Shaping a minibinder against a Pedobacter DUF1579 protein

The target is a DUF1579 domain-containing protein from an unclassified Pedobacter, and the sequence shown may be one domain of it. The site spans several strands, their neighbouring loops and a little helix.

Target sequence: MTKIRFQLLICFLIFSTSQVIAQGKITKKELKPFIGNWKGSLTYIDYSSGKPYTMPANLEIKKGLNANELLISNIYPNEPKANSVDTLIISPKENSFDGAAVKSITRLSDGSTQIITESNDTDGNDKKPALIRHTYTISKTNYSNRKEVQFFGETKWMKRHEYSYLKNM

Starting binder, 87 residues: MRAKTASELLERLREKLRARGLETRAVRVRVRMYPDGSTDEGKSILREFTAKDAEEAERKLSGLFARLEAMKSRPPFLEVEEVEAVE

Predicted structure:
């Protein structure tokens, strides 16, 4: 293996990722892989201890009333009273996904699609101002959604929670 | 009353512990959660936990709040319903 072959491979990967980003604009085609039933978990970080805790969490995702919408049933088998139904809305015009600005859409080498969003909100025990980042990674069989926060005036990102699912076939 | 932030919820816990003289002993804490913003007790979830002292009680309550914020339900409204000594 020569350095030249490795450099050519790197250039090819860079070129491929540029085409996958598709000008960074969200469209309804990004919604289709989400449709279906998902079995998984929620892992969240306790703010005080920094320790992760995991619980079961499942999804039932259907088309919404409009092409830019999904109907999402959030199912918590160990806490069914916390179950909820949400509408996930994209806006191609605003370039938003679930109400947050889309920063990138990337096709990863394993065939999954990664959508990164950011929004300004509040976080933590005192609801301090923060930049909220969600990283959605979706394939035919796997779906994850990781929330990270960067408090105003800081450069570090803190992980808050991650949903991780496998698709029921 | 229901708290909107973890800081409010922790202040109410401290008030109840102080009022009962339980700040330095093992306690059982009972918390009621209203996950959809309702005041309807029929839709609420009752949670209990024990703690060896007030510091551990605050850590556990803050952790419960963090879990509920991570869930896809509406923002939680929580109420410290009762504190009692553990024998």
């Amino acid at each position: 293996m020569t350095k030249i072959r490795f450099q050519l491979l790197i250039c090819f990967l860079i070129f491929s990722t540029s085409q996958v980003i598709a000008q960074g604009k969200i469209t309804k085609k990004e919604l289709k892989p989400f449709i279906g039933n998902w079995k998984g978990s929620l892992t969240y970080i306790d703010y005080s201890s920094g320790k992760p805790y995991t619980m079961p969490a499942n999804l039932e995702i259907k088309k919404g009333l409009n092409a830019n919408e999904l109907l999402i049933s959030n199912i918590y088998p160990n806490e069914p009273k916390a179950n909820s139904v949400d509408t996930l809305i994209i806006s191609p015009k605003e370039n938003s996904f679930d109400g947050a600005a889309v920063k990138s859409i990337t096709r990863l080498s394993d065939g999954s699609t990664q959508i990164i969003t950011e929004s300004n909100d509040t976080d933590g025990n005192d609801k301090k101002p923060a930049l909220i980042r969600h990283t959605y990674t979706i394939s035919k069989t796997n779906y994850s959604n990781r929330k990270e926060v960067q408090f105003f005036g800081e450069t570090k990102w803190m992980k808050r929670h991650e949903y991780s699912y496998l698709k029921n076939m | 009353m229901r708290a909107k932030t973890a800081s409010e919820l922790l202040e109410r816990l401290r008030e109840k512990l102080r009022a009962r003289g339980l700040e330095t002993r093992a306690v059982r804490v009972r918390v009621r959660m209203y996950p959809d913003g309702s005041t309807d007790e029929g839709k609420s979830i009752l949670r209990e936990f024990t703690a060896k002292d007030a510091e551990e009680a605050e850590r556990k309550l803050s952790g419960l709040f963090a879990r509920l914020e991570a869930m896809k339900s509406r923002p939680p409204f929580l109420e410290v319903e009762e504190v009692e000594a553990v024998e």

The binder meets the site with its second helix, the start of its first helix, its second strand and nearby loops. Every structure and outcome here is computed, and no binding has been measured. Each design makes swaps in the baseline, the best binder so far, and is compared with it.

What do G63S and E69P do? Both lie in the binder's second helix, where Gly63 grazes target Tyr44 and Asp46, and Glu69 hydrogen-bonds to target Tyr47 and forms a salt bridge with Lys127. The modelled interface deteriorates sharply, and no reliable pose emerges. Proline probably disturbs the helix while removing a useful acid, though the serine may contribute.

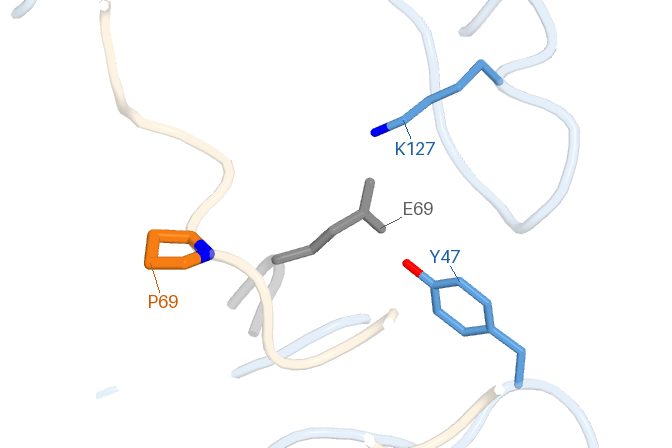
E69P laid onto the baseline pose near target Tyr47 and Lys127, with the old side chain gray, the new one orange and target residues blue. Here and below, any dashes link polar atoms that lie close in one sampled model; the discussion ignores those that don't recur across predictions.

How does the binder take S7A with M71D? Ser7, in its first helix, hydrogen-bonds to target Asn125 and Asp126, while Met71, in its second, rests against target Met55, Tyr76 and Ala82. A large deterioration follows, leaving the modelled placement uncertain. Alanine has no hydroxyl to offer, and aspartate puts a charge in a largely nonpolar patch, so either could be responsible.

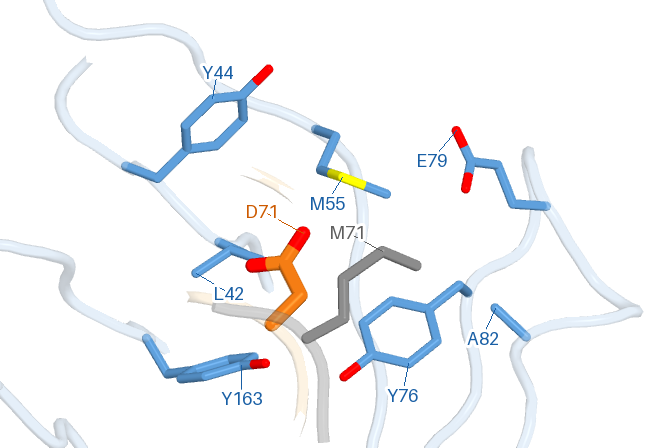
M71D laid onto the baseline pose among target Met55, Tyr76 and Ala82.

What happens with E69D and K72F? Binder Glu69 holds target Tyr47 and Lys127, close to the like charge of Asp123. Lys72, in the following binder loop, touches target Asn74 and Tyr163, and its backbone hydrogen-bonds to Tyr76 and Tyr163. The modelled interface holds level, and the baseline stays. Asp69 reproduces the glutamate's contacts, suggesting that a shorter acid suffices, while Phe72 trades the lysine's contacts for packing on target Ala82.

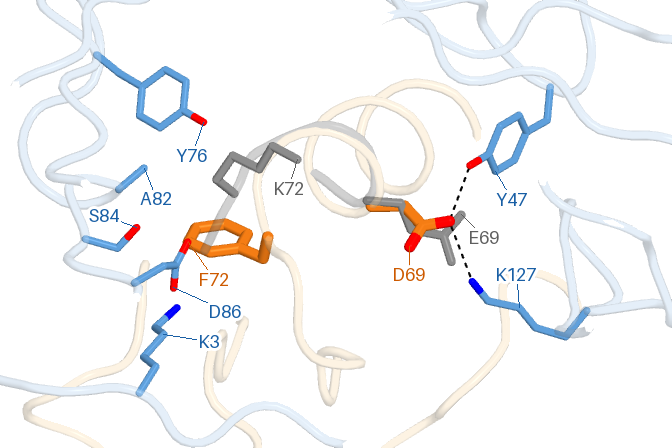
K72F and E69D with target Tyr47, Ala82 and Lys127.

Where do G63H and K72L lead? Binder Gly63 only brushes target Tyr44 and Asp46, whereas Lys72 reaches target Asn74, Tyr76 and Tyr163. The modelled interface is essentially unchanged, so neither swap is kept. His63 hydrogen-bonds to target Tyr44 and Asp46 and packs on both and on Tyr53. However, Leu72 finds no lasting partner, and the binder loses a backbone bond to target Asn125 and the Lys127 salt bridge. Gains and losses may cancel.

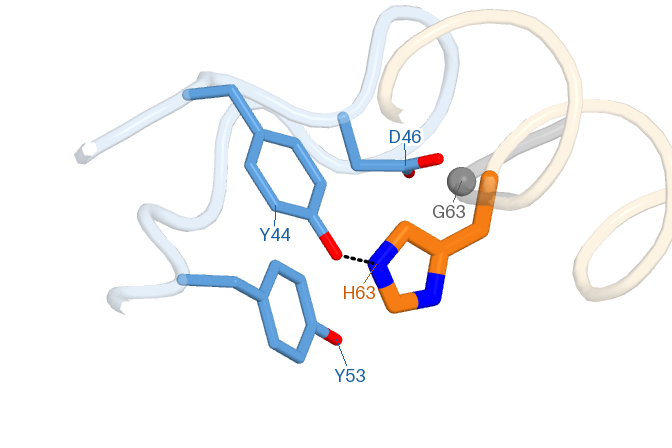
G63H beside target Tyr44, Asp46 and Tyr53.

How do E69Y and M71L fare? They replace the binder acid that binds target Tyr47 and Lys127, and the methionine lying on target Met55, Tyr76 and Ala82. The modelled interface deteriorates, with no trustworthy pose. Tyrosine cannot form the salt bridge, and branched leucine may fit less well than flexible methionine, but the effects cannot be separated.

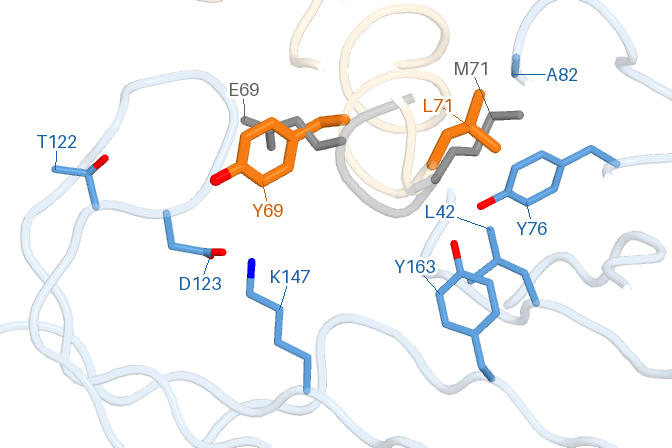
M71L and E69Y with target Tyr76, Ala82, Asp123 and Tyr163.

What comes of R67I with A70L? In the binder's second helix, Arg67 lies on target Tyr44 and Met55 and pairs with Glu79. Ala70 sits against target Leu42 and His161, its backbone bonded to Tyr163. The result is a deterioration of the modelled interface, and the binder's position becomes doubtful. Isoleucine gives up the charge pair, and leucine may crowd a space suited to alanine.

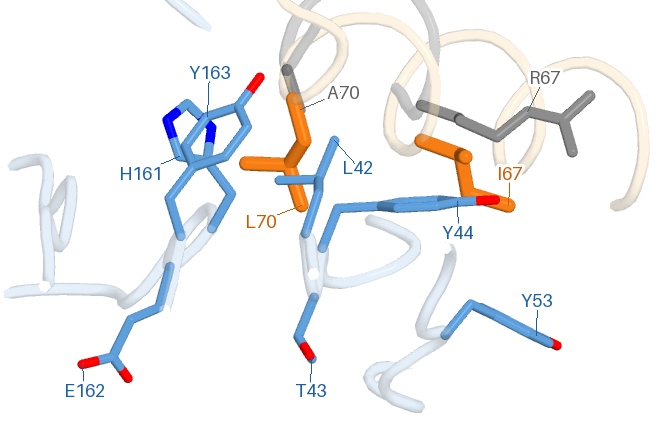
R67I and A70L laid onto the baseline pose near target Leu42, Tyr44 and His161.

What is the effect of S7T and A66S? Binder Ser7 hydrogen-bonds to target Asn125 and Asp126, and Ala66, in the second helix, packs on target Tyr44 and Tyr47. The modelled interface improves, and this design becomes the baseline. Thr7 preserves the serine's bonds. Ser66 keeps the packing and adds hydrogen bonds to target Asp46 and the backbone of Tyr47. A small hydroxyl reaching nearby polar groups is a plausible source of the gain, although threonine may help too.

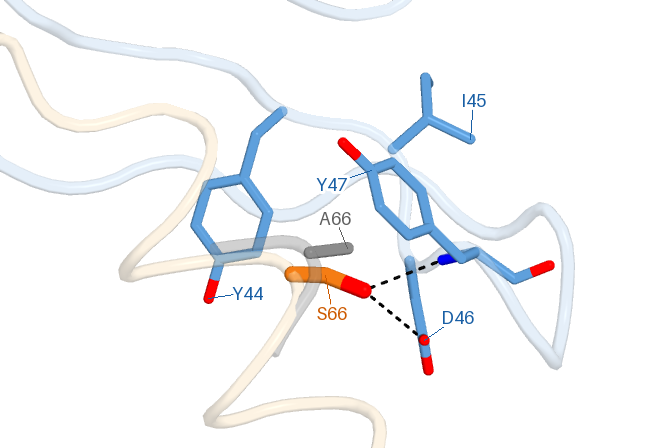
A66S against target Tyr44, Asp46 and Tyr47.

How does the pair A6R and R67V behave? Ala6, in the binder's first helix, packs on target Asn125 and shares a backbone hydrogen bond with it. Arg67 contacts target Tyr44, Met55 and Glu79. Here the modelled interface deteriorates. Arg6 merely skims the target, and Val67 retains only target Tyr44. The pose shifts and Ser66 loses its bond to target Tyr47, losses that new contacts around target Lys81 and Ala82 apparently fail to offset.

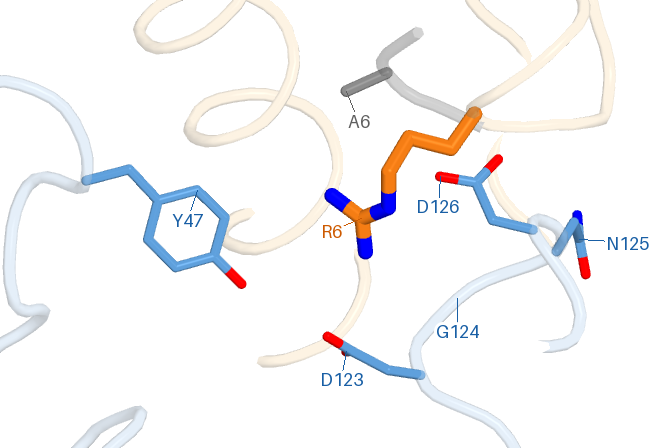
A6R near target Tyr47, Gly124 and Asn125.

What follows from S66F and K72H? Binder Ser66 nestles among target Tyr44, Asp46 and Tyr47, and Lys72 touches target Asn74, Tyr76 and Tyr163. The modelled interface deteriorates severely, and no dependable pose is found. Since other designs tolerate replacing Lys72, the likelier cause is phenylalanine, which brings a bulky ring and no hydroxyl to a close contact.

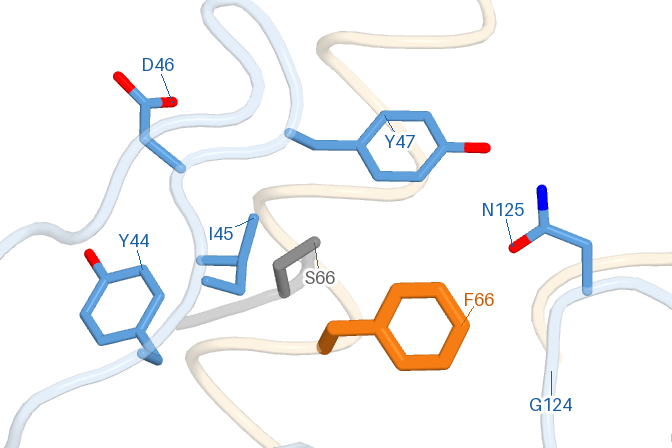
S66F with target Tyr44, Asp46 and Tyr47.

What about T5D, R47L and A70L together? Thr5, in a binder loop, packs on target Lys127. Arg47, on the binder's second strand, pairs with target Glu79, and Ala70 contacts target Leu42, Tyr44, His161 and Tyr163. The deterioration is large, with no convincing modelled pose. Leucine at 70 again may be too big, and at 47 it cannot bond to the glutamate. The part played by Asp5 is unclear.

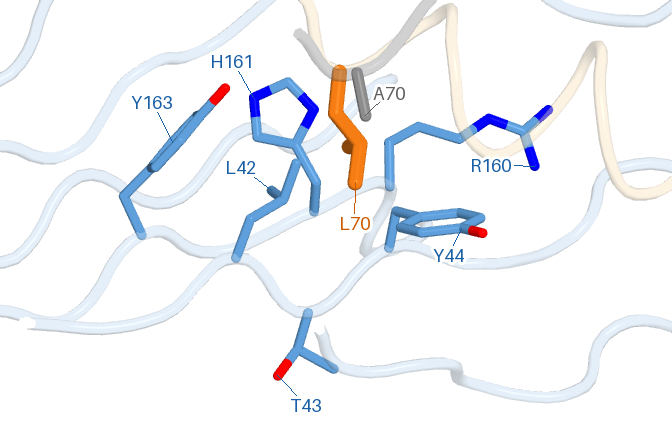
A70L laid onto the baseline pose beside target Leu42, Tyr44, His161 and Tyr163.

How do T7Y, I45E and R67A turn out? Binder Thr7 bonds to target Asn125 and Asp126, Ile45 on the second strand packs on target Lys81, and Arg67 spans target Tyr44, Met55 and Glu79. The modelled interface deteriorates. The pose moves, neither Tyr7 nor Glu45 keeps a stable contact, and Ala67 touches only target Tyr44. Each swap sheds contacts, and an acid placed near a target lysine does not guarantee a salt bridge.

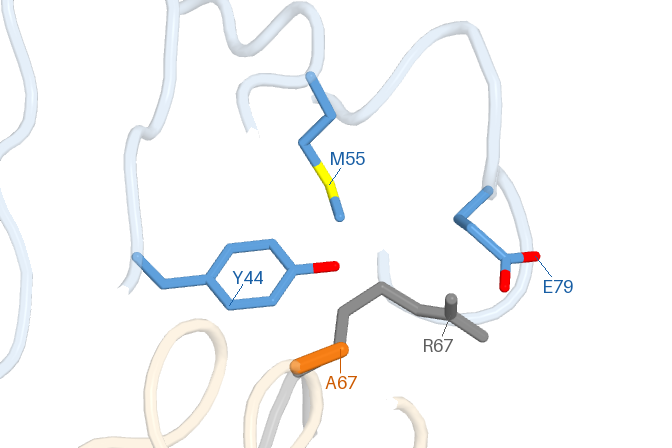
R67A with target Tyr44, Met55 and Glu79.

What do R67N and A70Y bring? Binder Arg67 supplies the reach to target Met55 and Glu79, while Ala70 tucks against target Leu42, Tyr44 and His161. A steep deterioration leaves the modelled complex without a credible pose. Asparagine is short and neutral, and tyrosine probably overfills the alanine's space. This fits the earlier swaps at both positions, though neither position is ever changed alone.

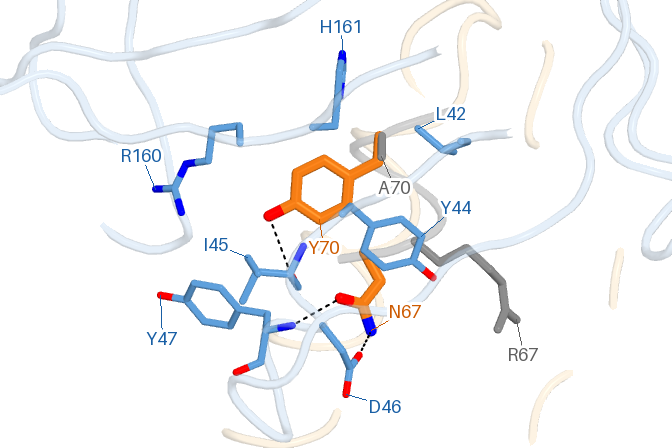
A70Y and R67N near target Leu42, Tyr44 and His161.

How does the interface respond to R47Y and G63N? Binder Arg47 forms a salt bridge with target Glu79, and Gly63 hardly reaches target Tyr44 and Asp46. The modelled interface improves greatly, giving a new baseline. Binder Tyr47 both packs on and hydrogen-bonds to target Glu79. Asn63 bonds to target Tyr44 and Asp46, and as the pose shifts, Lys72 bonds to the backbone of target Ala82. Both new side chains combine packing with polar bonding, which probably suits these partners, but the credit cannot be divided.

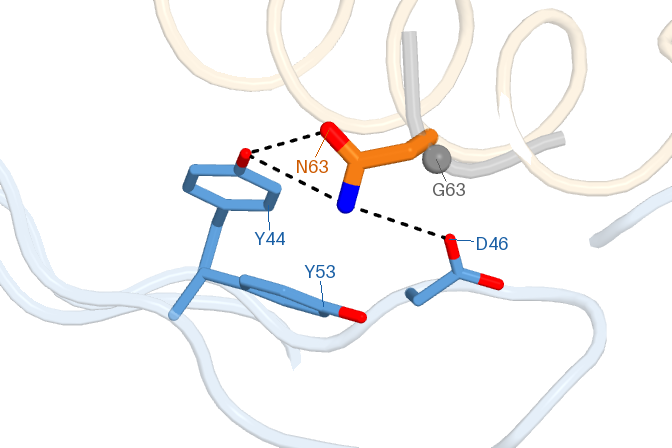
G63N beside target Tyr44, Asp46 and Tyr53.

What changes with A6P, E69D and P75G? Binder Ala6 packs on target Asn125 and shares a backbone bond with it, Glu69 holds target Tyr47 and Lys127, and Pro75, in a loop, grazes target Lys127. The modelled interface improves, and all three swaps join the baseline. Pro6 keeps the packing without the bond, Asp69 matches the glutamate's contacts, and Gly75 has no regular partner. These contacts do not explain the gain. Proline may steady the start of the first helix.

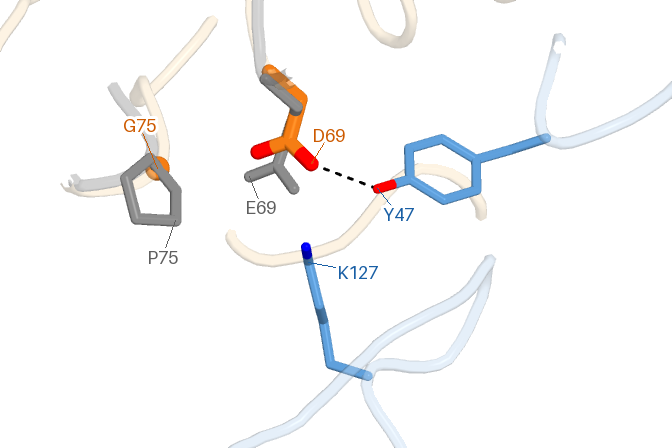
E69D and P75G with target Tyr47 and Lys127.

Where do S62D and M71R leave the binder? Ser62, in its second helix, hydrogen-bonds to target Asp46 and Ser48, and Met71 packs on target Met55, Tyr76 and Ala82. This time the modelled interface deteriorates. Asp62 still binds target Ser48 but brings a like charge close to Asp46. Arg71 gains a salt bridge with target Glu79 and loses Ala82. Repulsion and a poorer nonpolar fit may outweigh the new charge pair.

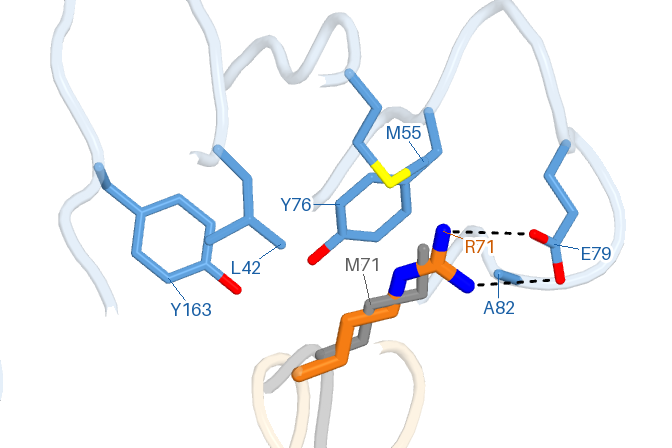
M71R among target Met55, Tyr76, Glu79 and Ala82.

What results from K4L and K72Y? Binder Lys4, near the start of the chain, just brushes target Lys127, and Lys72 bonds to the backbone of target Ala82. The modelled interface improves, and both swaps are kept. Tyr72 retains that bond and adds packing on Ala82, a combination that phenylalanine does not show in the earlier pose. Leu4 has no persistent contact, but neighbouring Thr5 gains a bond to the backbone of target Asn125. The added contacts may explain the gain, as may removing a positive charge near target Lys127.

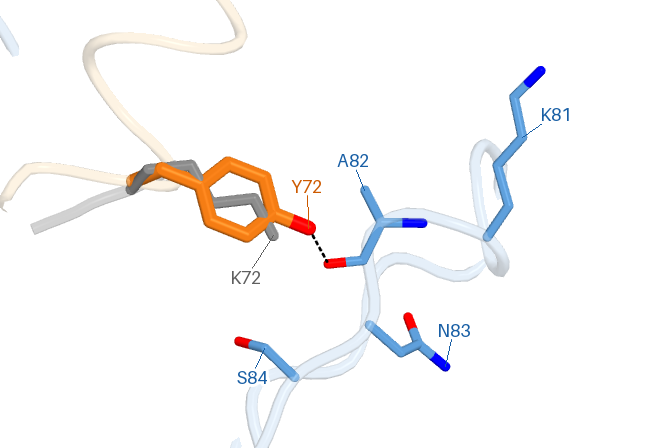
K72Y with target Lys81, Ala82, Asn83 and Ser84.

This design is the best overall, with a confidently predicted interface that improves greatly on the start. It carries K4L, A6P, S7T, R47Y, G63N, A66S, E69D, K72Y and P75G.

Final binder: MRALTPTELLERLREKLRARGLETRAVRVRVRMYPDGSTDEGKSILYEFTAKDAEEAERKLSNLFSRLDAMYSRGPFLEVEEVEAVE

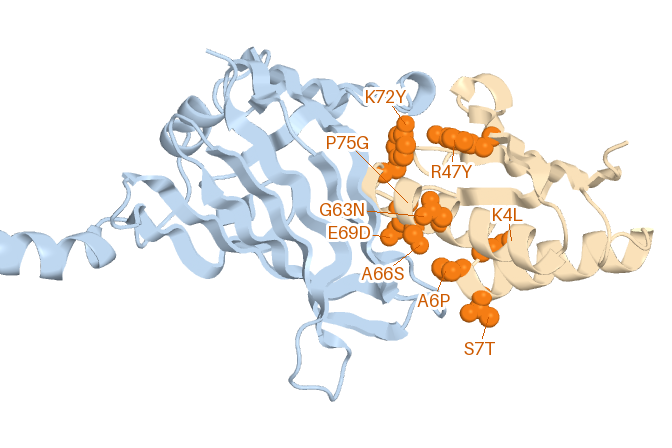
The whole final complex, with the target pale blue, the binder pale orange and side chains that differ from the start as orange spheres.

For this target, the predictions favor a binder whose second helix carries most of the interface. Compact polar side chains at binder positions 62, 63 and 66 (serine, asparagine and serine) bond to the target stretch from Tyr44 to Ser48. Arginine at 67 reaches target Glu79 while packing on Tyr44 and Met55, and an acid at 69 serves target Tyr47 and Lys127. Alanine at 70 fits against target Leu42 and His161, and methionine at 71 covers target Met55, Tyr76 and Ala82.

Around that helix, the predictions favor a small hydroxyl side chain at binder position 7 for target Asn125 and Asp126, isoleucine at 45 against target Lys81, and tyrosines at 47 and 72 for target Glu79 and Ala82. They disfavor bulk at binder positions 7, 66 and 70, shortening Arg67, proline or tyrosine at 69, an acid at 62, and charge or branching at 71. Because the swaps always come in groups, each preference is an inference from combined changes.